The target was a carrier domain-containing protein from a Gemmatimonadota bacterium, and the binder was a 118-residue nanobody. The site spanned part of a helix and the loop that follows it. All structures and binding changes described here are a computer model's predictions, not laboratory observations.

Target sequence: MERSELLKLALETLADYDTMMPSGPPDTLDEATVLFGPEGVFDSIGLVSFIAELEEAVNDEARAEITIADERALSAEKSPFRSLGALVDHVADRLGDG

Starting nanobody: QVQLVESGGGLVQAGGSLRLSCAASGSVDDIYRMGWYRQAPGKERELVAAIRIRDGRIYYADSVKGRFTISRDNAKNTVYLQMNSLKPEDTAVYYCAAITSRGFERYWGQGTQVTVSS

Folding the sequences together gives this model.
Amino acid sequence: MERSELLKLALETLADYDTMMPSGPPDTLDEATVLFGPEGVFDSIGLVSFIAELEEAVNDEARAEITIADERALSAEKSPFRSLGALVDHVADRLGDG
Amino acid sequence: QVQLVESGGGLVQAGGSLRLSCAASGSVDDIYRMGWYRQAPGKERELVAAIRIRDGRIYYADSVKGRFTISRDNAKNTVYLQMNSLKPEDTAVYYCAAITSRGFERYWGQGTQVTVSS
């Protein structure tokens, strides 16, 4: 999948999960959207649900079997869950493992 | 750009019904999702119901499931919210909202007041 296709899929998934955003959704969703932490749109439950849904959608679209929240992601110096753009880059990296 | 115009709000007794309408105009082919939010005084705006335009997937908040029905008239680019078995807790300003597929920007209507008296 191209990065632009991954980003679009991630944005669609994020828009579908705005009900899990405790302070309500921002007016614009883009790759700068902070997912978790200070100013993040999700709490931990919302983030986990979003990641699971994105993982399923990516695996279905790309016919892949990646895991988004694996040990590499959890041990990374910069969290891939900090922003949507970082998450998309992380997913693209996982799809390239092969 | 998308413009949204709501109608149908008003005053109703508990147990009653109202039907809200939201007509979209402008770049309507770019709309990804349309839905209804509500905001009661002193509370944050919450999503009530939404419909994804491409495939018709529907979401309802738990508090309205079984009482509210969202529907869409594609020919008129209009979304409806049928609100049945209304409760005083449903009192709020109801906003139509749309998210675009190219910029993922959210557009809002002006809001329509729904007041449910006991």

Residues are numbered sequentially along each chain, not by an antibody scheme. On the target, the helix presented L11, E12, A15 and D16, and the loop presented D18, T19, P22 and P25 through L29, mixing acidic and nonpolar side chains. Every substitution was in the nanobody, and each design was built on and compared with the best so far, the incumbent.

The first design combined I99N and F104L in CDR3. I99 had only grazed target D18, whereas F104 packed against target L11, E12, A15 and L29 and shared a backbone hydrogen bond with L29. Predicted affinity fell, and no reliable binding pose emerged. A smaller leucine may have underfilled that largely nonpolar patch, though the polar asparagine could also have been responsible.

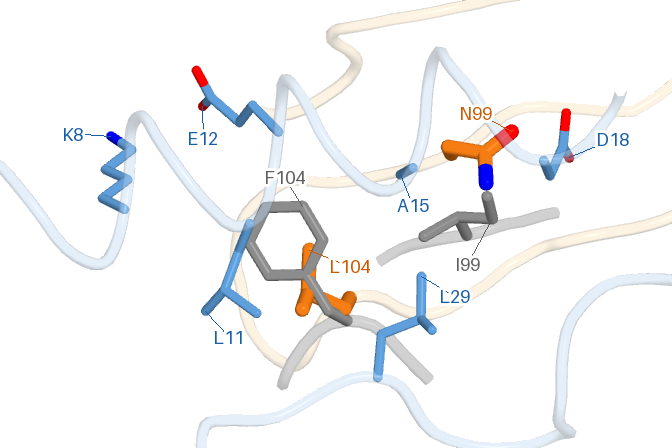
F104L and I99N near target L11, E12, A15, D18 and L29, with old side chains in gray, new ones in orange and target residues in blue. Only one of the repeated predictions is pictured each time, with dashes for its possible hydrogen bonds; a bond that most other predictions lack is treated as absent in the text.

Next came Y32R in CDR1 and Y59F in CDR2. Y32 had rested on target E12, A15 and D16, hydrogen bonding to D16 and the E12 backbone, while Y59 lay against target T19. The calculation disfavored the pair and could not place the nanobody with confidence. Arginine complements acids in charge, but perhaps could not replace a flat ring against the helix.

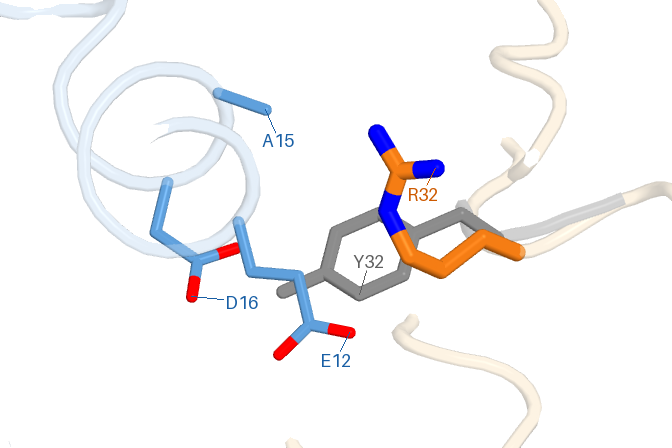
Y32R, overlaid on the incumbent's pose, beside target E12, A15 and D16.

I99V and F104M revisited the isoleucine near target D18 and the ring on the patch around target L11 and L29. This design scored below the incumbent, with an uncertain pose. Both replacements were hydrophobic, suggesting that size and shape mattered as well.

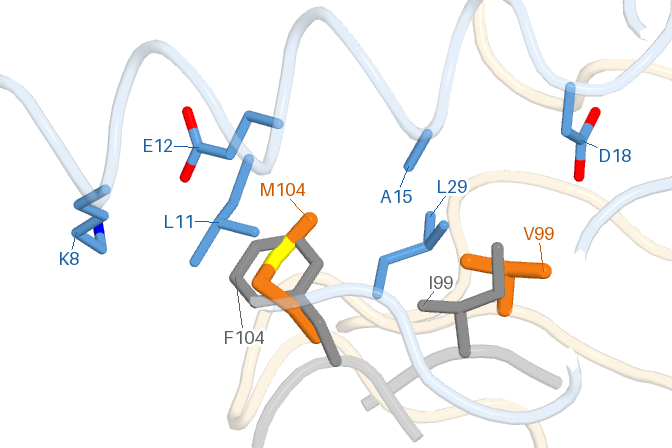
F104M and I99V near target L11, E12, A15, D18 and L29.

R52H changed a CDR2 arginine that formed a salt bridge with target D16, and S101Y changed a CDR3 serine that brushed target K8. The predicted effect was negative, and the pose was unresolved. Histidine is shorter and mostly neutral, so loss of the salt bridge was a plausible cause.

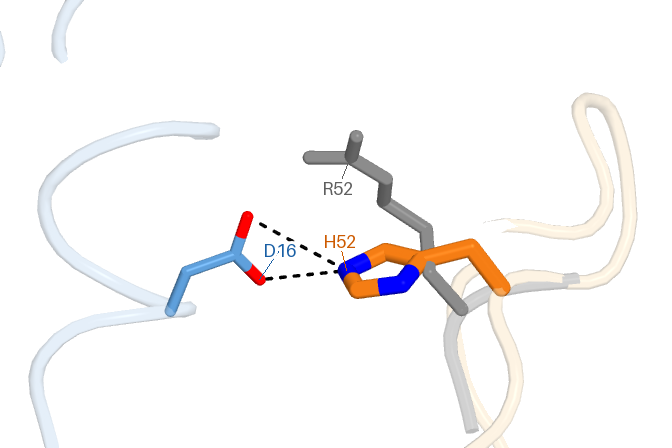
R52H beside target D16.

I53S replaced a CDR2 residue with no stable target contact, and E105T replaced a CDR3 glutamate at the fringe of target D27 and T28. Predicted affinity rose, and this design became the incumbent. T105 hydrogen bonded to target T28, while S53 stayed out of contact. Removing a negative charge near target D27 may also have helped.

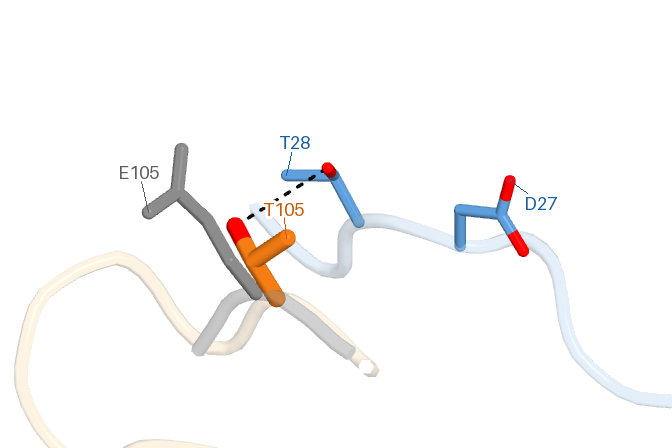
E105T beside target D27 and T28.

Y32A and R33K altered neighbors in CDR1. Y32 had packed on the target helix and bonded to its D16; R33 had bonded to the backbone of target A15 and formed a salt bridge with target D18. Predicted affinity fell sharply, leaving no dependable pose. Alanine removed the ring, and lysine kept the charge without arginine's broad hydrogen-bonding group, so either could have been costly.

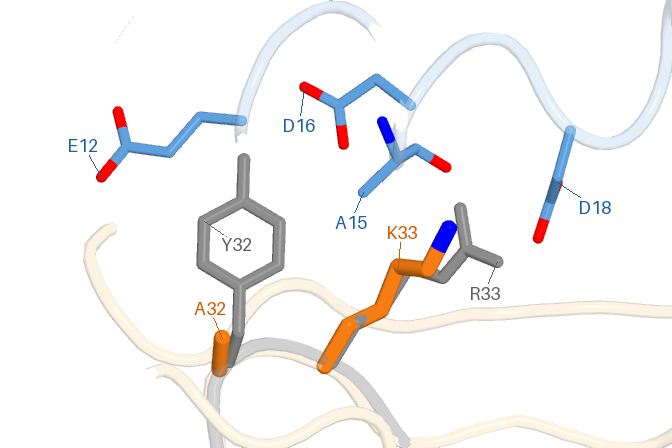
R33K and Y32A, overlaid on the incumbent's pose, near target E12, A15, D16 and D18.

R57A removed a CDR2 side chain with no lasting target contact, while F104W enlarged the ring on target L11, E12, A15 and L29. The calculation strongly favored this design, and both substitutions were carried forward. W104 kept all those partners and the backbone bond, and binder I99 now packed against target L29. The larger indole probably filled the patch better, although R57A may have contributed.

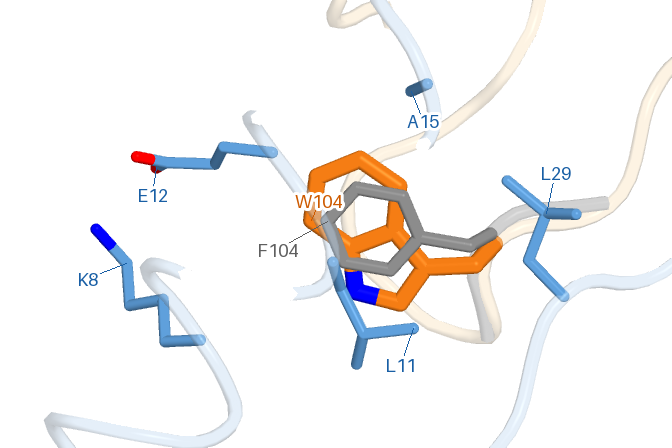
F104W among target K8, L11, E12, A15 and L29.

The following design combined the reversions A57R and W104F with I58T and T105K. Binder A57 and I58 had made no steady contact, W104 covered the nonpolar patch, and T105 only skimmed target D27 and T28 in this incumbent. It scored far below the incumbent. F104 retained the tryptophan's partners and K105 remained peripheral, but binder I99 lost its packing on target L29. That fitted a benefit from tryptophan without isolating it.

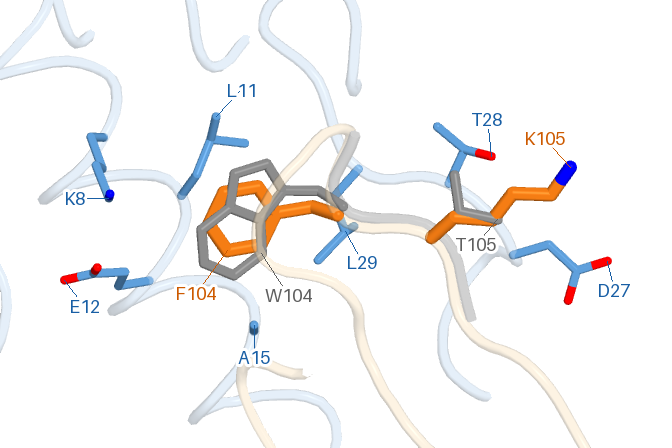
W104F and T105K near target L11, E12, A15, D27, T28 and L29.

Y32F and Y59H changed the tyrosine bonded to target D16 and the one lying on target T19. Predicted affinity dropped. Both new rings kept their packing, and framework Y37 gained contact with target P25, but F32 had no hydroxyl to offer D16. That missing hydrogen bond was the likeliest explanation.

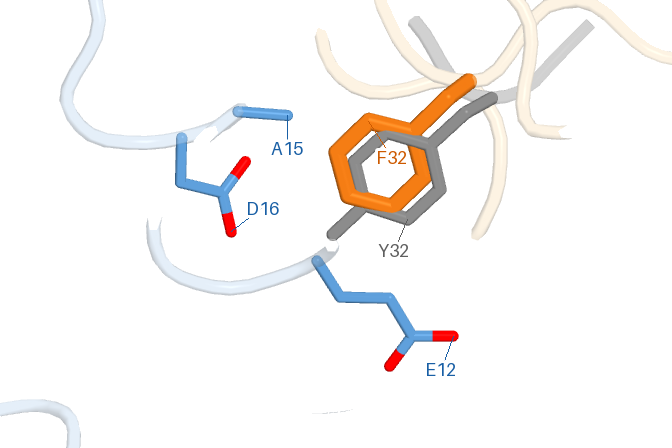
Y32F beside target E12, A15 and D16.

Y32R, R52M and Y59I together replaced both binder partners of target D16 and the ring on target T19. The predicted effect was strongly negative, and no trustworthy pose was found. Methionine cannot form a salt bridge, and an arginine at position 32 apparently did not compensate.

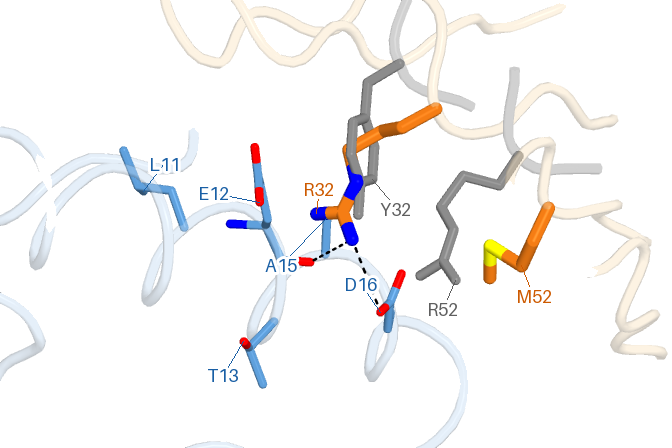
Y32R and R52M near target L11, E12, A15 and D16.

I99F and T105R put larger side chains where isoleucine packed on target L29 and threonine skimmed target D27 and T28. The calculation heavily disfavored them. F99 touched target A15 as well as L29, R105 remained marginal, and binder R33 gained a salt bridge to target D16. These added contacts did not explain the loss.

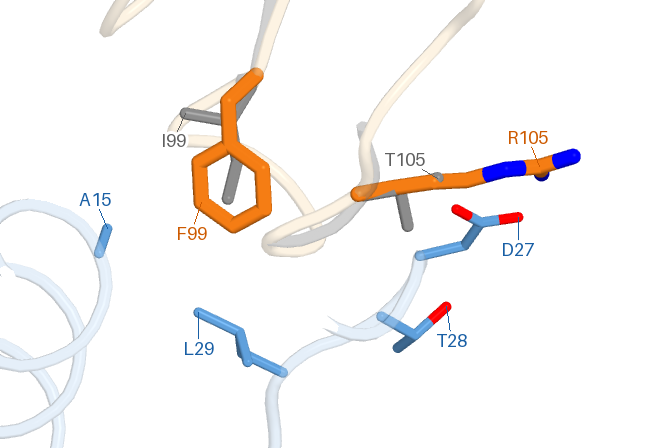
I99F and T105R near target A15, D27, T28 and L29.

Y59L and I99V changed residues packing on target T19 and L29, respectively. They came with R106H, at a CDR3 arginine that formed a salt bridge with target D18, packed on P25 and D27, and shared a backbone bond with D27. Predicted affinity was essentially unchanged, and the incumbent stayed. L59 still touched T19, but V99 lost L29. H106 kept the backbone bond, hydrogen bonded to target D18 and the P26 backbone, and packed on P25 and L29. Gains and losses may have canceled.

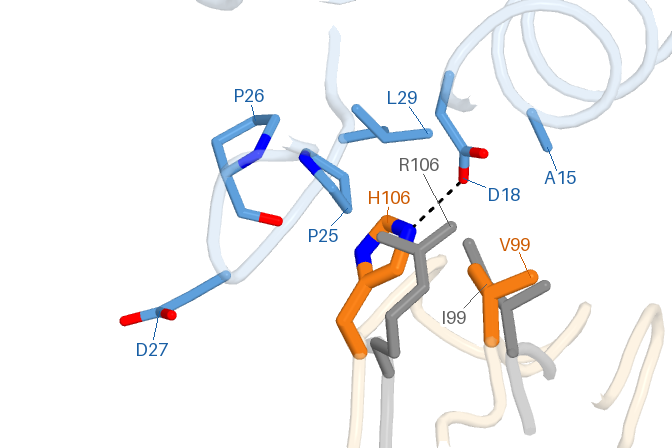
R106H and I99V near target A15, D18, P25, P26, D27 and L29.

Y32G and R33Y replaced the CDR1 pair that engaged the target helix and D18. The design scored well below the incumbent and lacked a convincing pose. Glycine offered no side chain for packing, and tyrosine no charge for D18, which probably left this region poorly anchored.

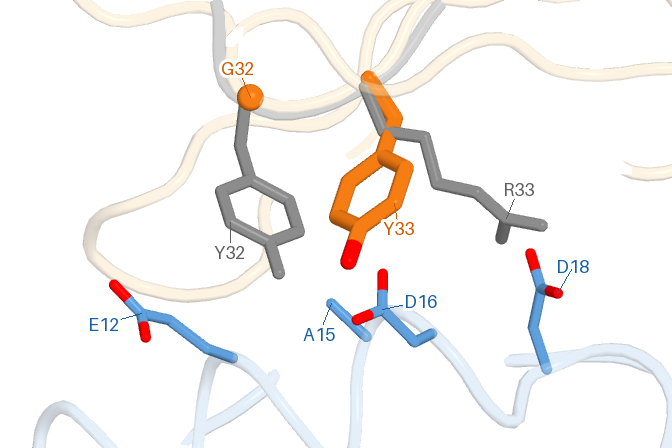
R33Y and Y32G, overlaid on the incumbent's pose, near target E12, A15, D16 and D18.

R33W and R52H exchanged the arginines paired with target D18 and D16 for rings. Predicted affinity fell steeply. W33 packed on D18 and H52 hydrogen bonded to D16, but both salt bridges were gone, as was the bond to the target A15 backbone. Binder R54 also sat near the like-charged target K8. Neutral contacts seemed a poor replacement for these charge pairs.

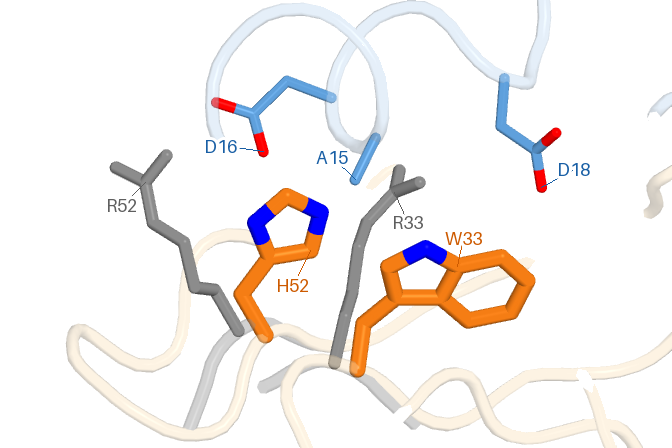
R33W and R52H near target A15, D16 and D18.

V28T in CDR1 was combined with R102E and G103N in CDR3. Of the old residues, only G103 reached the target, lightly touching its T28 and L29. The predicted effect was positive, making this the new incumbent. N103 was just as marginal and the other two made no stable contact, so the contacts left the gain unexplained.

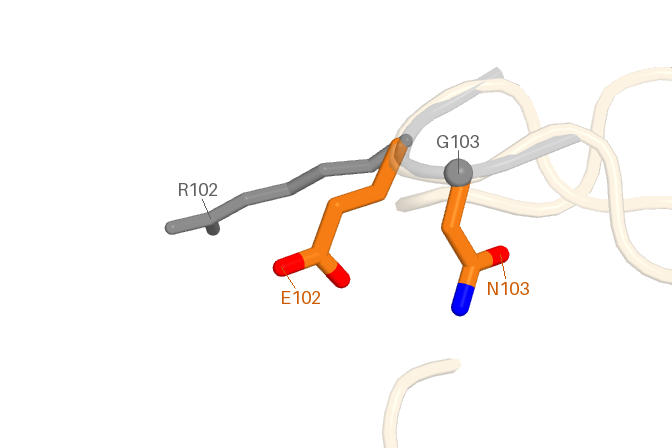
G103N and R102E in the nanobody.

D29S and M34S in CDR1 and I58T in CDR2 changed residues without steady target contacts. They accompanied R106Y, at the arginine engaging target D18, P25 and D27. Predicted affinity rose substantially, and all four were kept. Y106 hydrogen bonded to target D18, packed on P25 and L29, and preserved the backbone bond to D27. Binder R33, Y37 and I99 gained packing on target D16, P25 and A15, respectively, while binder Y37, R54 and W108 lost polar contacts. A ring may suit this proline-rich loop, but histidine had made similar contacts in a design with no net gain, so tyrosine's size or the accompanying substitutions could have mattered.

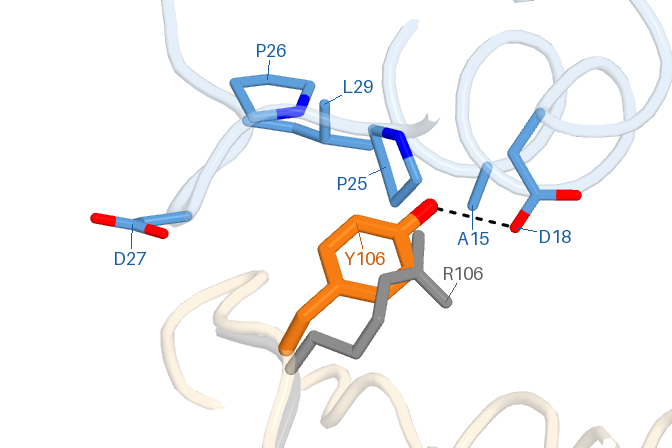
R106Y among target A15, D18, P25, P26, D27 and L29.

Y32P and T105G replaced the tyrosine on the target helix and the threonine, which here hydrogen bonded to target T28. The calculation strongly disfavored this design. P32 lost steady contact and G105 barely reached the target loop. New contacts elsewhere, including a salt bridge from binder R54 to target D16, apparently could not offset those losses.

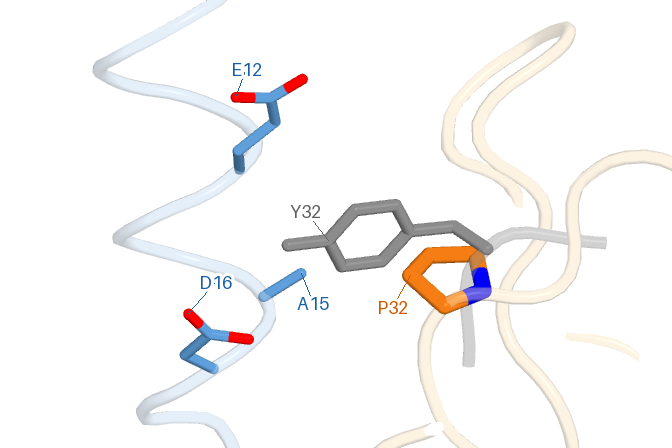
Y32P beside target E12, A15 and D16.

The best design overall carried V28T, D29S, M34S, I53S, R57A, I58T, R102E, G103N, F104W, E105T and R106Y. It scored far above the starting nanobody, with a confidently modeled interface.

Final nanobody: QVQLVESGGGLVQAGGSLRLSCAASGSTSDIYRSGWYRQAPGKERELVAAIRSRDGATYYADSVKGRFTISRDNAKNTVYLQMNSLKPEDTAVYYCAAITSENWTYYWGQGTQVTVSS

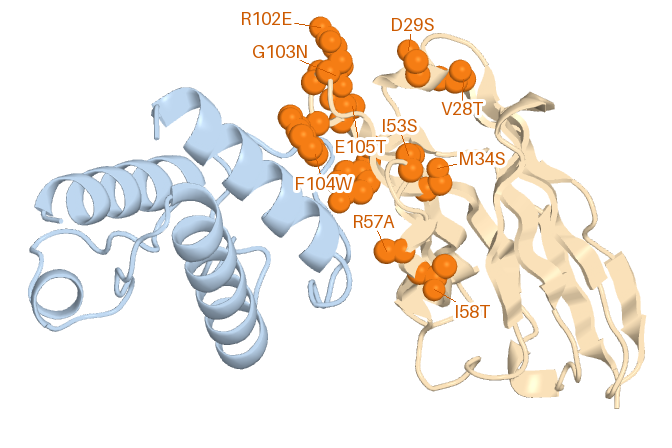
The final complex, with the target in pale blue, the nanobody in pale orange and side chains that differ from the start as orange spheres.

No substitution was tested alone, so the lessons are inferences from combinations. The predictions favored a binder with tyrosine at 32, packing on the target helix and bonding to its D16, and arginines at 33 and 52, paired with target D18 and D16. In CDR3 they favored tryptophan at 104 on the patch around target L11, A15 and L29, supported by isoleucine at 99. A small, neutral threonine at 105 suited target T28, and tyrosine at 106 combined a bond to target D18 with packing on P25 and L29. Binder positions 104 and 106 also held the target loop through backbone hydrogen bonds, while Y37, L47 and Y59 supplied packing on target P25 and T19.

The calculation disfavored every design that replaced binder Y32, R33 or R52, put something smaller than the incumbent's ring at 104, or placed lysine or arginine at 105. Those are the changes to avoid: despite the acidic site, the predictions favored keeping the well-placed CDR1 and CDR2 salt bridges and adding aromatic packing in CDR3 over simply adding positive charge.